The target was Mini-ribonuclease 3 from Bacillota.

Target sequence: MVERIVNQQEKAYRLPPLTLAYVGDAVWELAVRHYLVENGETQPRRLHRLAVERVRAKSQADRLRQIREELSDQEREVVRRGRNAKSNSIPRSASVADYRASTGIEALLGYLYLADQKERLNEILQLLLQVEETDKQ

Starting nanobody (VHH), numbered sequentially along the chain: DVQLVESGGGLVQAGGSLRLSCAASGFTISDYFTYWGRQAPGKGREWVSGISRKGGSFAYAKSVKGRFTISRDNAKNTLYLQMNNLKPEDTALYYCARPREDSILSYYWGQGTQVTVSS

Every structure and every effect on binding described here came from computation, not from an experiment.

The first mutant made two swaps in the nanobody's CDR3 loop, p.Arg100Trp/p.Leu105Ser. Both original residues hydrogen-bonded through their backbones to the target's Asn122, and Leu105 also nestled against a helix at target Leu30, Ala31 and His34. The pair was predicted to diminish binding sharply compared with the starting design. The mutant could not be placed reliably on the target, so its contacts were unknown. A small, polar serine would probably cover that largely nonpolar patch poorly, but either swap could have been responsible.

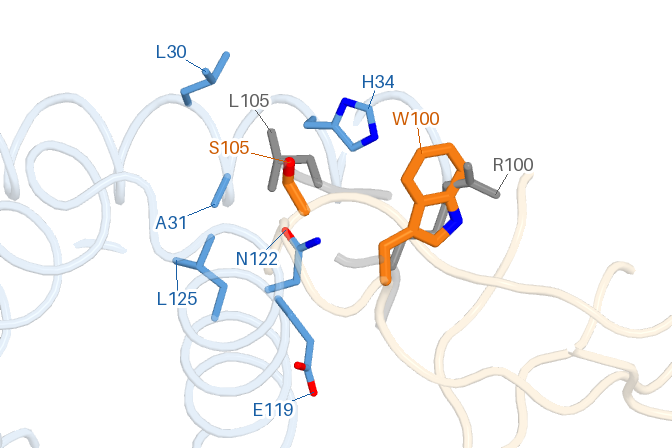
The p.Arg100Trp/p.Leu105Ser mutant laid onto the earlier design's pose, with old side chains in gray, new ones in orange and target residues, including Leu30, Ala31, His34 and Asn122, in blue. Only one of the repeated predictions is pictured each time, with dashes for its possible hydrogen bonds; only those that persist from model to model count as bonds in the text.

Next, p.Arg100Gln changed only the arginine whose backbone bonded to target Asn122. The modelled interface deteriorated severely, and no dependable binding geometry emerged. Glutamine has the same backbone atoms, so that contact did not explain the loss. The arginine side chain may have supported the loop's shape, or its positive charge may have suited a site rich in glutamates.

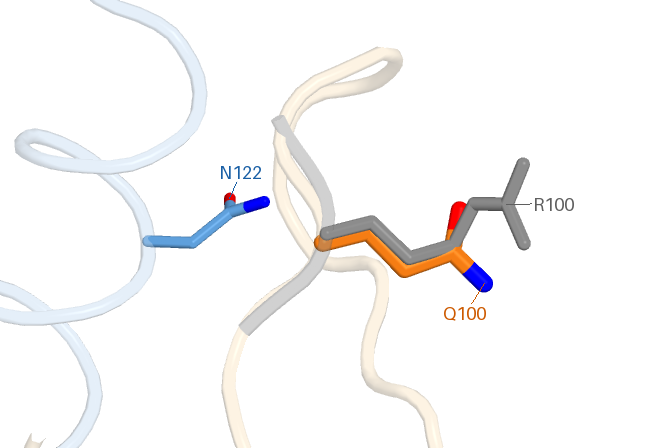
The p.Arg100Gln swap beside target Asn122.

In CDR1, p.Tyr35Asn replaced a binder tyrosine that rested against target Gln126. The predicted effect was negative, and the nanobody's placement became uncertain. An aromatic ring offers a broad face for a glutamine to lie along, which the much shorter asparagine probably could not supply.

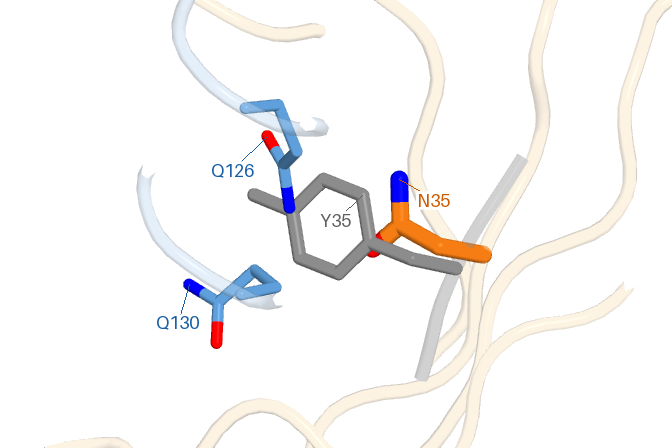
The binder's p.Tyr35Asn swap with target Gln126 and Gln130.

Nearby, p.Phe33Ile altered a CDR1 residue whose ring lay across Glu123, Gln126 and Leu127 on a target helix. This swap was predicted to diminish binding. There was no trustworthy model of the new contacts, but hydrophobic character alone seemed insufficient. Isoleucine is shorter than phenylalanine and branches next to the backbone, so it may have lacked the reach or shape to cover the same surface.

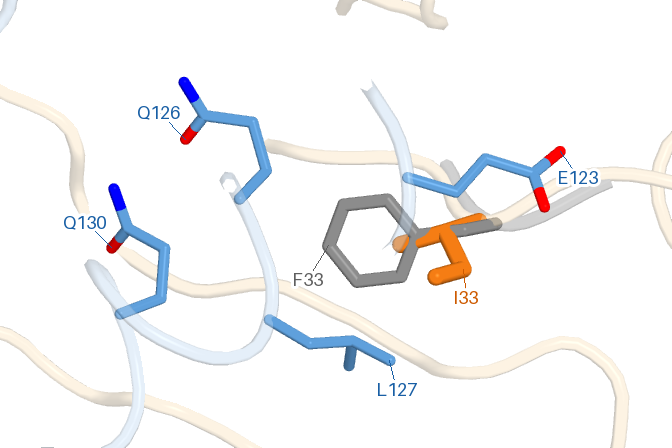
The p.Phe33Ile swap with target Glu123, Gln126, Leu127 and Gln130.

The mutant p.Asp102Ile/p.Ser106Thr returned to CDR3, where Asp102 only grazed target Lys118 and the backbone of Ser106 hydrogen-bonded to target Asn122. Its predicted effect was strongly negative, leaving the arrangement of the complex unresolved. Both new side chains branch close to the backbone and could have strained the loop, although their separate effects could not be told apart.

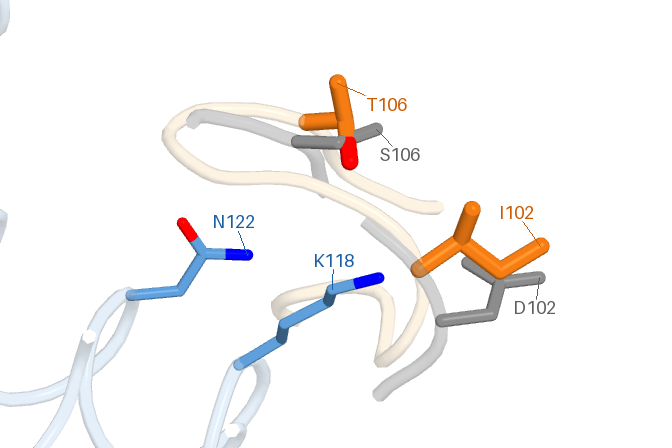
The p.Asp102Ile/p.Ser106Thr swaps near target Lys118 and Asn122.

With p.Tyr107Asn, the change fell on a CDR3 tyrosine that lay against target Asn122 and Gln126, hydrogen-bonding to Gln126 and to the backbone of Asn122. The modelled interface deteriorated, and the new contacts could not be assigned with confidence. Asparagine can form hydrogen bonds too, but it was probably too short to span the same stretch of helix.

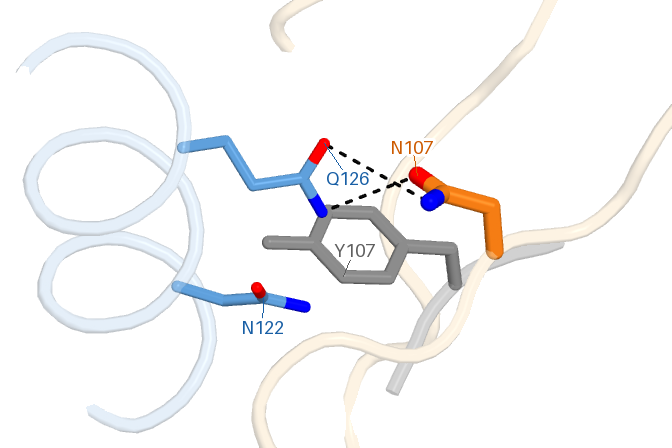
The p.Tyr107Asn swap with target Asn122 and Gln126.

The swap p.Phe33Lys put a positive charge in place of the CDR1 ring that covered target Glu123, Gln126 and Leu127. Binding was predicted to diminish greatly, with no well-defined complex to inspect. Lysine could in principle have paired with Glu123, but burying a charge beside the nonpolar Leu127 may have cost more than such a pairing could repay.

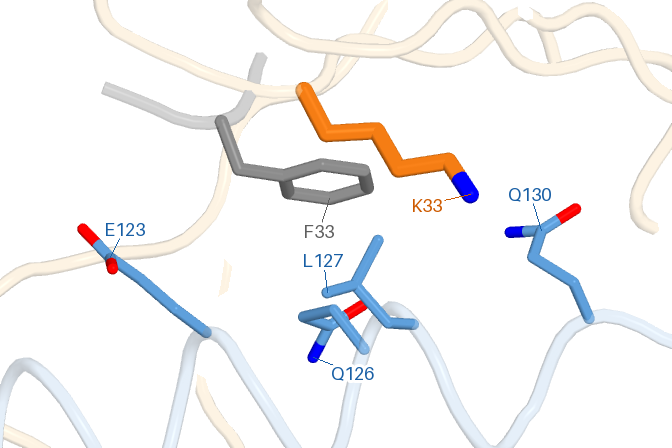
The p.Phe33Lys swap among target Glu123, Gln126, Leu127 and Gln130.

The combination p.Phe33Gln/p.Arg100Trp changed that same ring along with the CDR3 arginine whose backbone met target Asn122. Here the modelled interface deteriorated badly, and the nanobody had no convincing position on the target. The result fitted a preference for a nonpolar residue at binder position 33 and arginine at 100, without showing which mattered more. The starting sequence remained the best design so far.

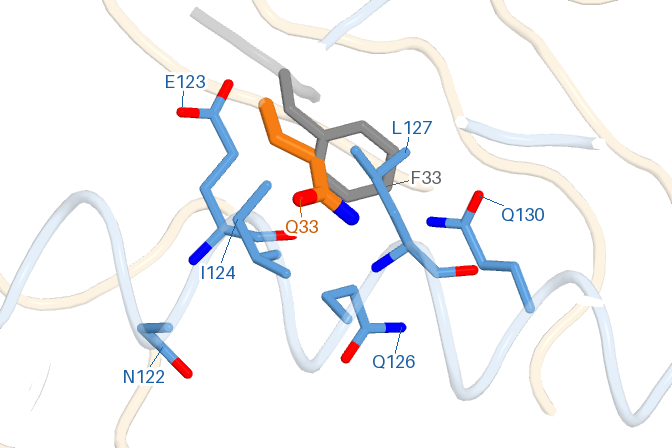
The p.Phe33Gln swap with nearby target residues, including Glu123, Gln126 and Leu127.

In CDR2, p.Arg53Lys exchanged one positive residue for another. Arg53 formed salt bridges with target Glu119 and Glu123, while also sitting close to the like charge of target Arg120. The swap was predicted to boost binding, and this mutant became the best design so far.

Lys53 kept only the bridge to Glu123. Elsewhere, binder Leu105 gained contact with target Leu125, and binder Phe33 lost contact with target Gln126. Lysine's more compact charged group may have been easier to accommodate near Arg120, though the contacts offered no clear explanation.

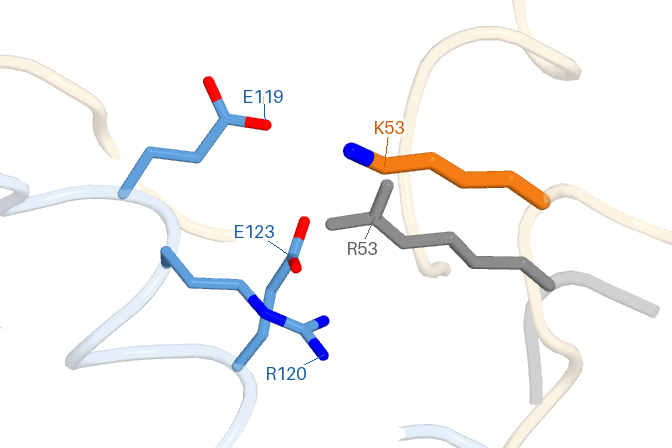
The p.Arg53Lys swap with target Glu119, Arg120 and Glu123.

On that new background, p.Ser106Asp replaced the CDR3 serine whose backbone bonded to target Asn122. The predicted effect was negative. Asp106 preserved the bond, but its neighbor Tyr107 lost its own hydrogen bond to the Asn122 backbone. A larger, negatively charged side chain may have sat awkwardly where the loop approached an already acidic helix.

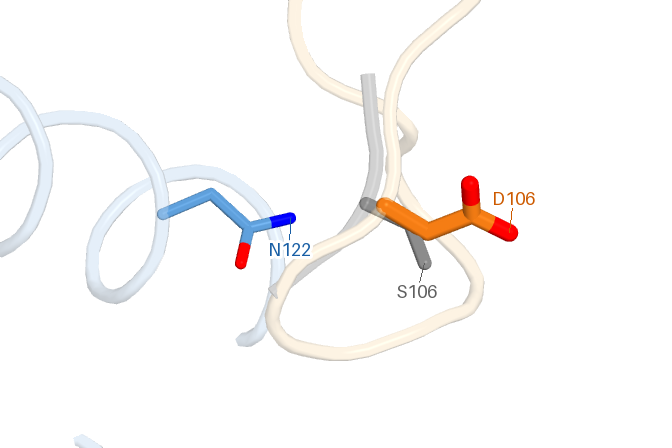
The p.Ser106Asp swap next to target Asn122.

The mutant p.Tyr35Arg revisited the binder's CDR1 tyrosine that leaned on target Gln126. The modelled interface deteriorated drastically, and no reliable set of contacts remained to examine. Since neither short, neutral asparagine nor long, charged arginine had matched tyrosine, the aromatic ring itself was probably what suited this position.

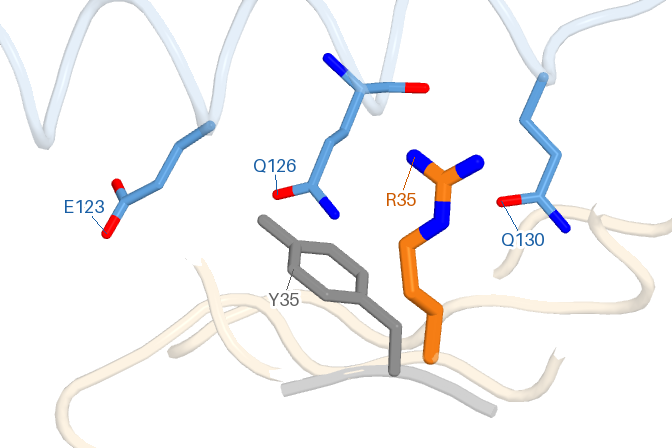
The binder's p.Tyr35Arg swap with target Glu123, Gln126 and Gln130.

Also in CDR1, p.Tyr32His changed a tyrosine that sat against target Glu119. The predicted effect was positive, so His32 joined Lys53 in the best design so far.

The histidine hydrogen-bonded to Glu119, and binder Arg98 gained a salt bridge to the same glutamate. Binder Tyr35 also gained a hydrogen bond to target Gln126, while Lys53 lost its bridge to target Glu123 and Leu105 lost contact with target Leu125. A smaller ring with a hydrogen-bond donor plausibly suited the carboxylate of Glu119 and left room for Arg98 to approach.

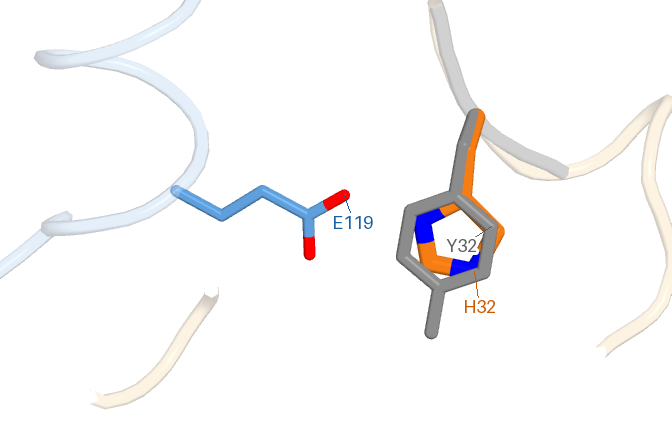
The p.Tyr32His swap beside target Glu119.

Two CDR3 swaps followed, p.Arg98Tyr/p.Tyr107Asp. Arg98 carried the new salt bridge to target Glu119, and Tyr107 lay along target Asn122 and Gln126, hydrogen-bonding to both. Together the swaps were predicted to diminish binding steeply, and the bound arrangement was too uncertain to interpret. Removing a positive charge and adding a negative one probably suited the acidic surface poorly, as might the loss of the ring at 107, but neither swap could be singled out.

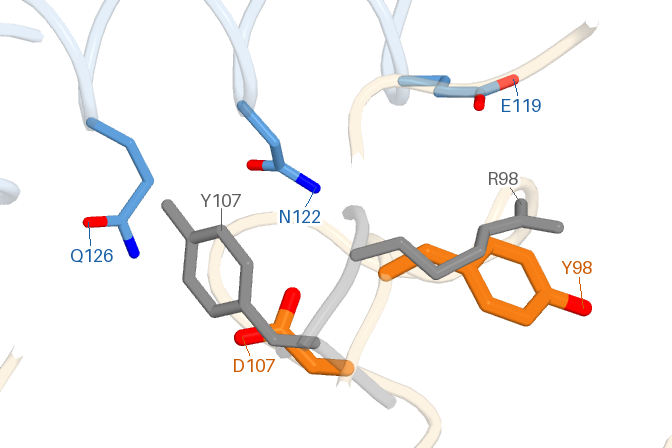
The p.Arg98Tyr/p.Tyr107Asp swaps with target Glu119, Asn122 and Gln126.

The mutant p.Ser52Asn/p.Ser106Gly altered a serine in each of CDR2 and CDR3. By this stage Ser52 made only glancing contact with target Glu70, while the Ser106 backbone still bonded to target Asn122. The modelled interface improved, and both swaps were carried forward.

Asn52 lay against Glu70 and hydrogen-bonded to it, and Gly106 kept the backbone bond to Asn122. The binder's salt bridges from Arg45 to target Glu38 and from Lys53 to target Glu123 were present again, as was the contact between binder Trp47 and the target's own Tyr35. In exchange, binder Tyr35 lost its hydrogen bond to target Gln126, and Glu101 and Tyr107 lost their close packing with target Glu119 and Asn122, respectively. Asparagine's extra reach may have helped, and glycine may have let CDR3 turn more easily, but neither was tested alone.

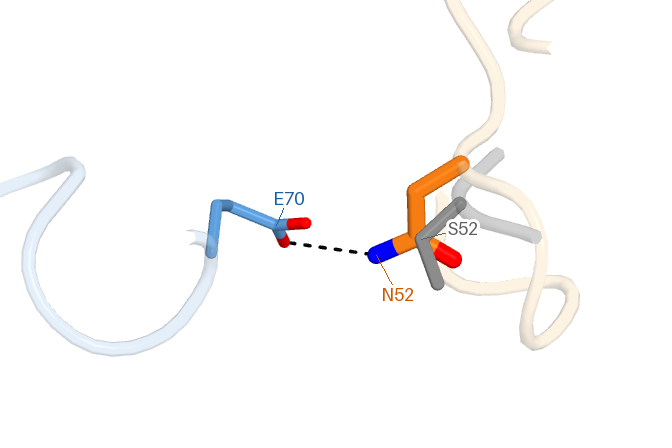
The p.Ser52Asn swap with target Glu70.

Then p.Phe33Met replaced the CDR1 phenylalanine, which now touched target Glu123 and Leu127. Predicted binding was essentially unchanged, and the best design so far kept phenylalanine. Methionine touched the same target residues, although binder Tyr107 lost its hydrogen bond to the backbone of target Asn122. A long, flexible, nonpolar chain could apparently stand in for the ring where branched isoleucine and charged lysine had not.

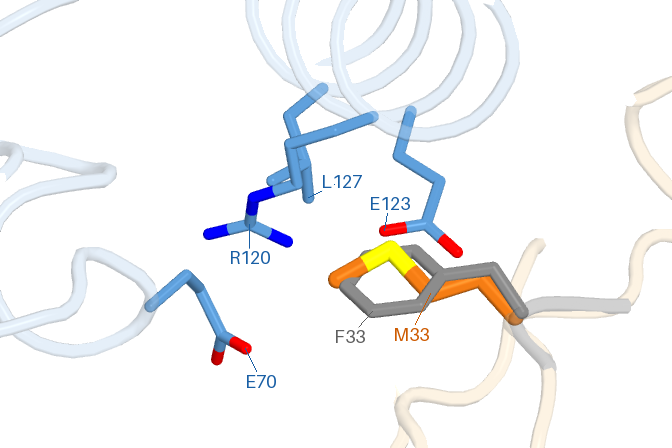
The p.Phe33Met swap with target Glu70, Arg120, Glu123 and Leu127.

In CDR3, p.Glu101Tyr exchanged a glutamate that lay near the like charge of target Glu119. The predicted effect was strongly negative. Tyr101 only brushed target Lys118 and Glu119, and binder Tyr107 again lost its bond to the target Asn122 backbone. That bond had also disappeared in the methionine mutant without a clear penalty, so the contacts did not account for the size of the drop. Glu101 may have helped to organize the loop in a way that outweighed any repulsion.

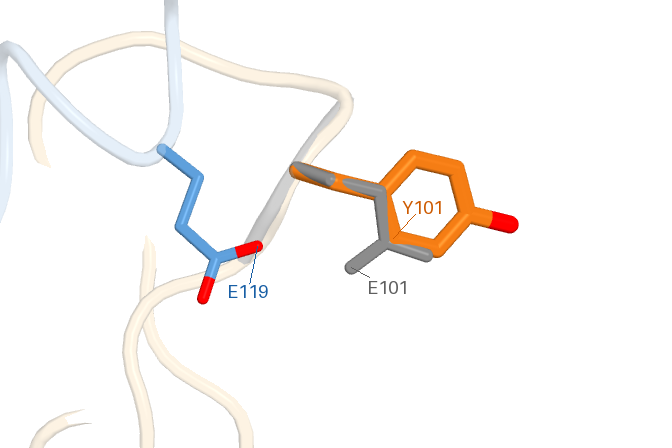
The p.Glu101Tyr swap near target Glu119.

The swap p.Tyr107Ser kept a hydroxyl but removed the ring of the CDR3 residue that hydrogen-bonded to target Gln126 and the Asn122 backbone. The modelled interface deteriorated greatly.

Ser107 scarcely reached Gln126. Binder Tyr35 also lost contact with that glutamine, and framework Arg45 lost both its salt bridge and its backbone hydrogen bond to target Glu38. New contact between binder Glu101 and target Glu119, and a bond from the binder's Leu105 backbone to Gln126, did not compensate. As with asparagine here, the likely problem was reach, and the wider losses suggested that tyrosine helped to seat the whole nanobody.

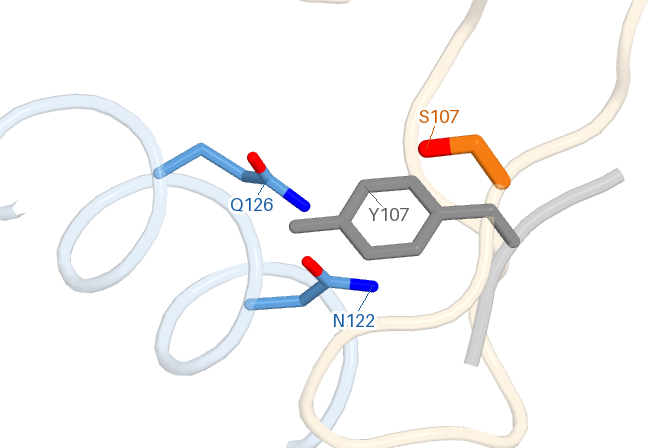
The p.Tyr107Ser swap with target Asn122 and Gln126.

The best design overall carried p.Tyr32His/p.Ser52Asn/p.Arg53Lys/p.Ser106Gly. Together these swaps were predicted to boost binding greatly over the starting nanobody, and the interface was modelled with confidence.

Final sequence: DVQLVESGGGLVQAGGSLRLSCAASGFTISDHFTYWGRQAPGKGREWVSGINKKGGSFAYAKSVKGRFTISRDNAKNTLYLQMNNLKPEDTALYYCARPREDSILGYYWGQGTQVTVSS

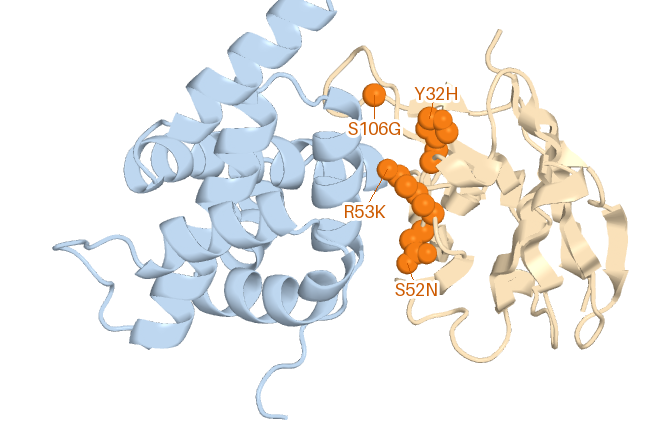
The whole final complex, with the target in pale blue, the binder in pale orange and the side chains that differ from the start as orange spheres.

The predictions favored a binder built around the target helix that carries Glu119, Asn122, Glu123, Gln126 and Leu127. CDR3 held Asn122 through the backbones of residues 100, 103, 105 and 106. Its Ile104 lay against target Tyr113, Lys118 and Leu121, and its Leu105 against target Leu30, Ala31 and His34, though neither was varied alone. Framework Arg45 and Trp47 extended the interface to target Glu38 and Tyr35. Along the central helix, the preferred binder residues were tyrosines at 35 and 107 and a nonpolar side chain with enough reach, phenylalanine or methionine, at 33.

Around that core, the predictions favored hydrogen-bond donors and positive charges facing the target's glutamates: His32 and Arg98 at Glu119, Lys53 at Glu123, and Asn52 at Glu70, the last adopted together with Gly106. They argued against short polar residues at binder positions 35 and 107, positive charge at 33 or 35, isoleucine at 33 and aspartate at 106. They also favored keeping the binder's Arg100 and Glu101, whose side chains appeared to matter far more than their contacts with the target suggested.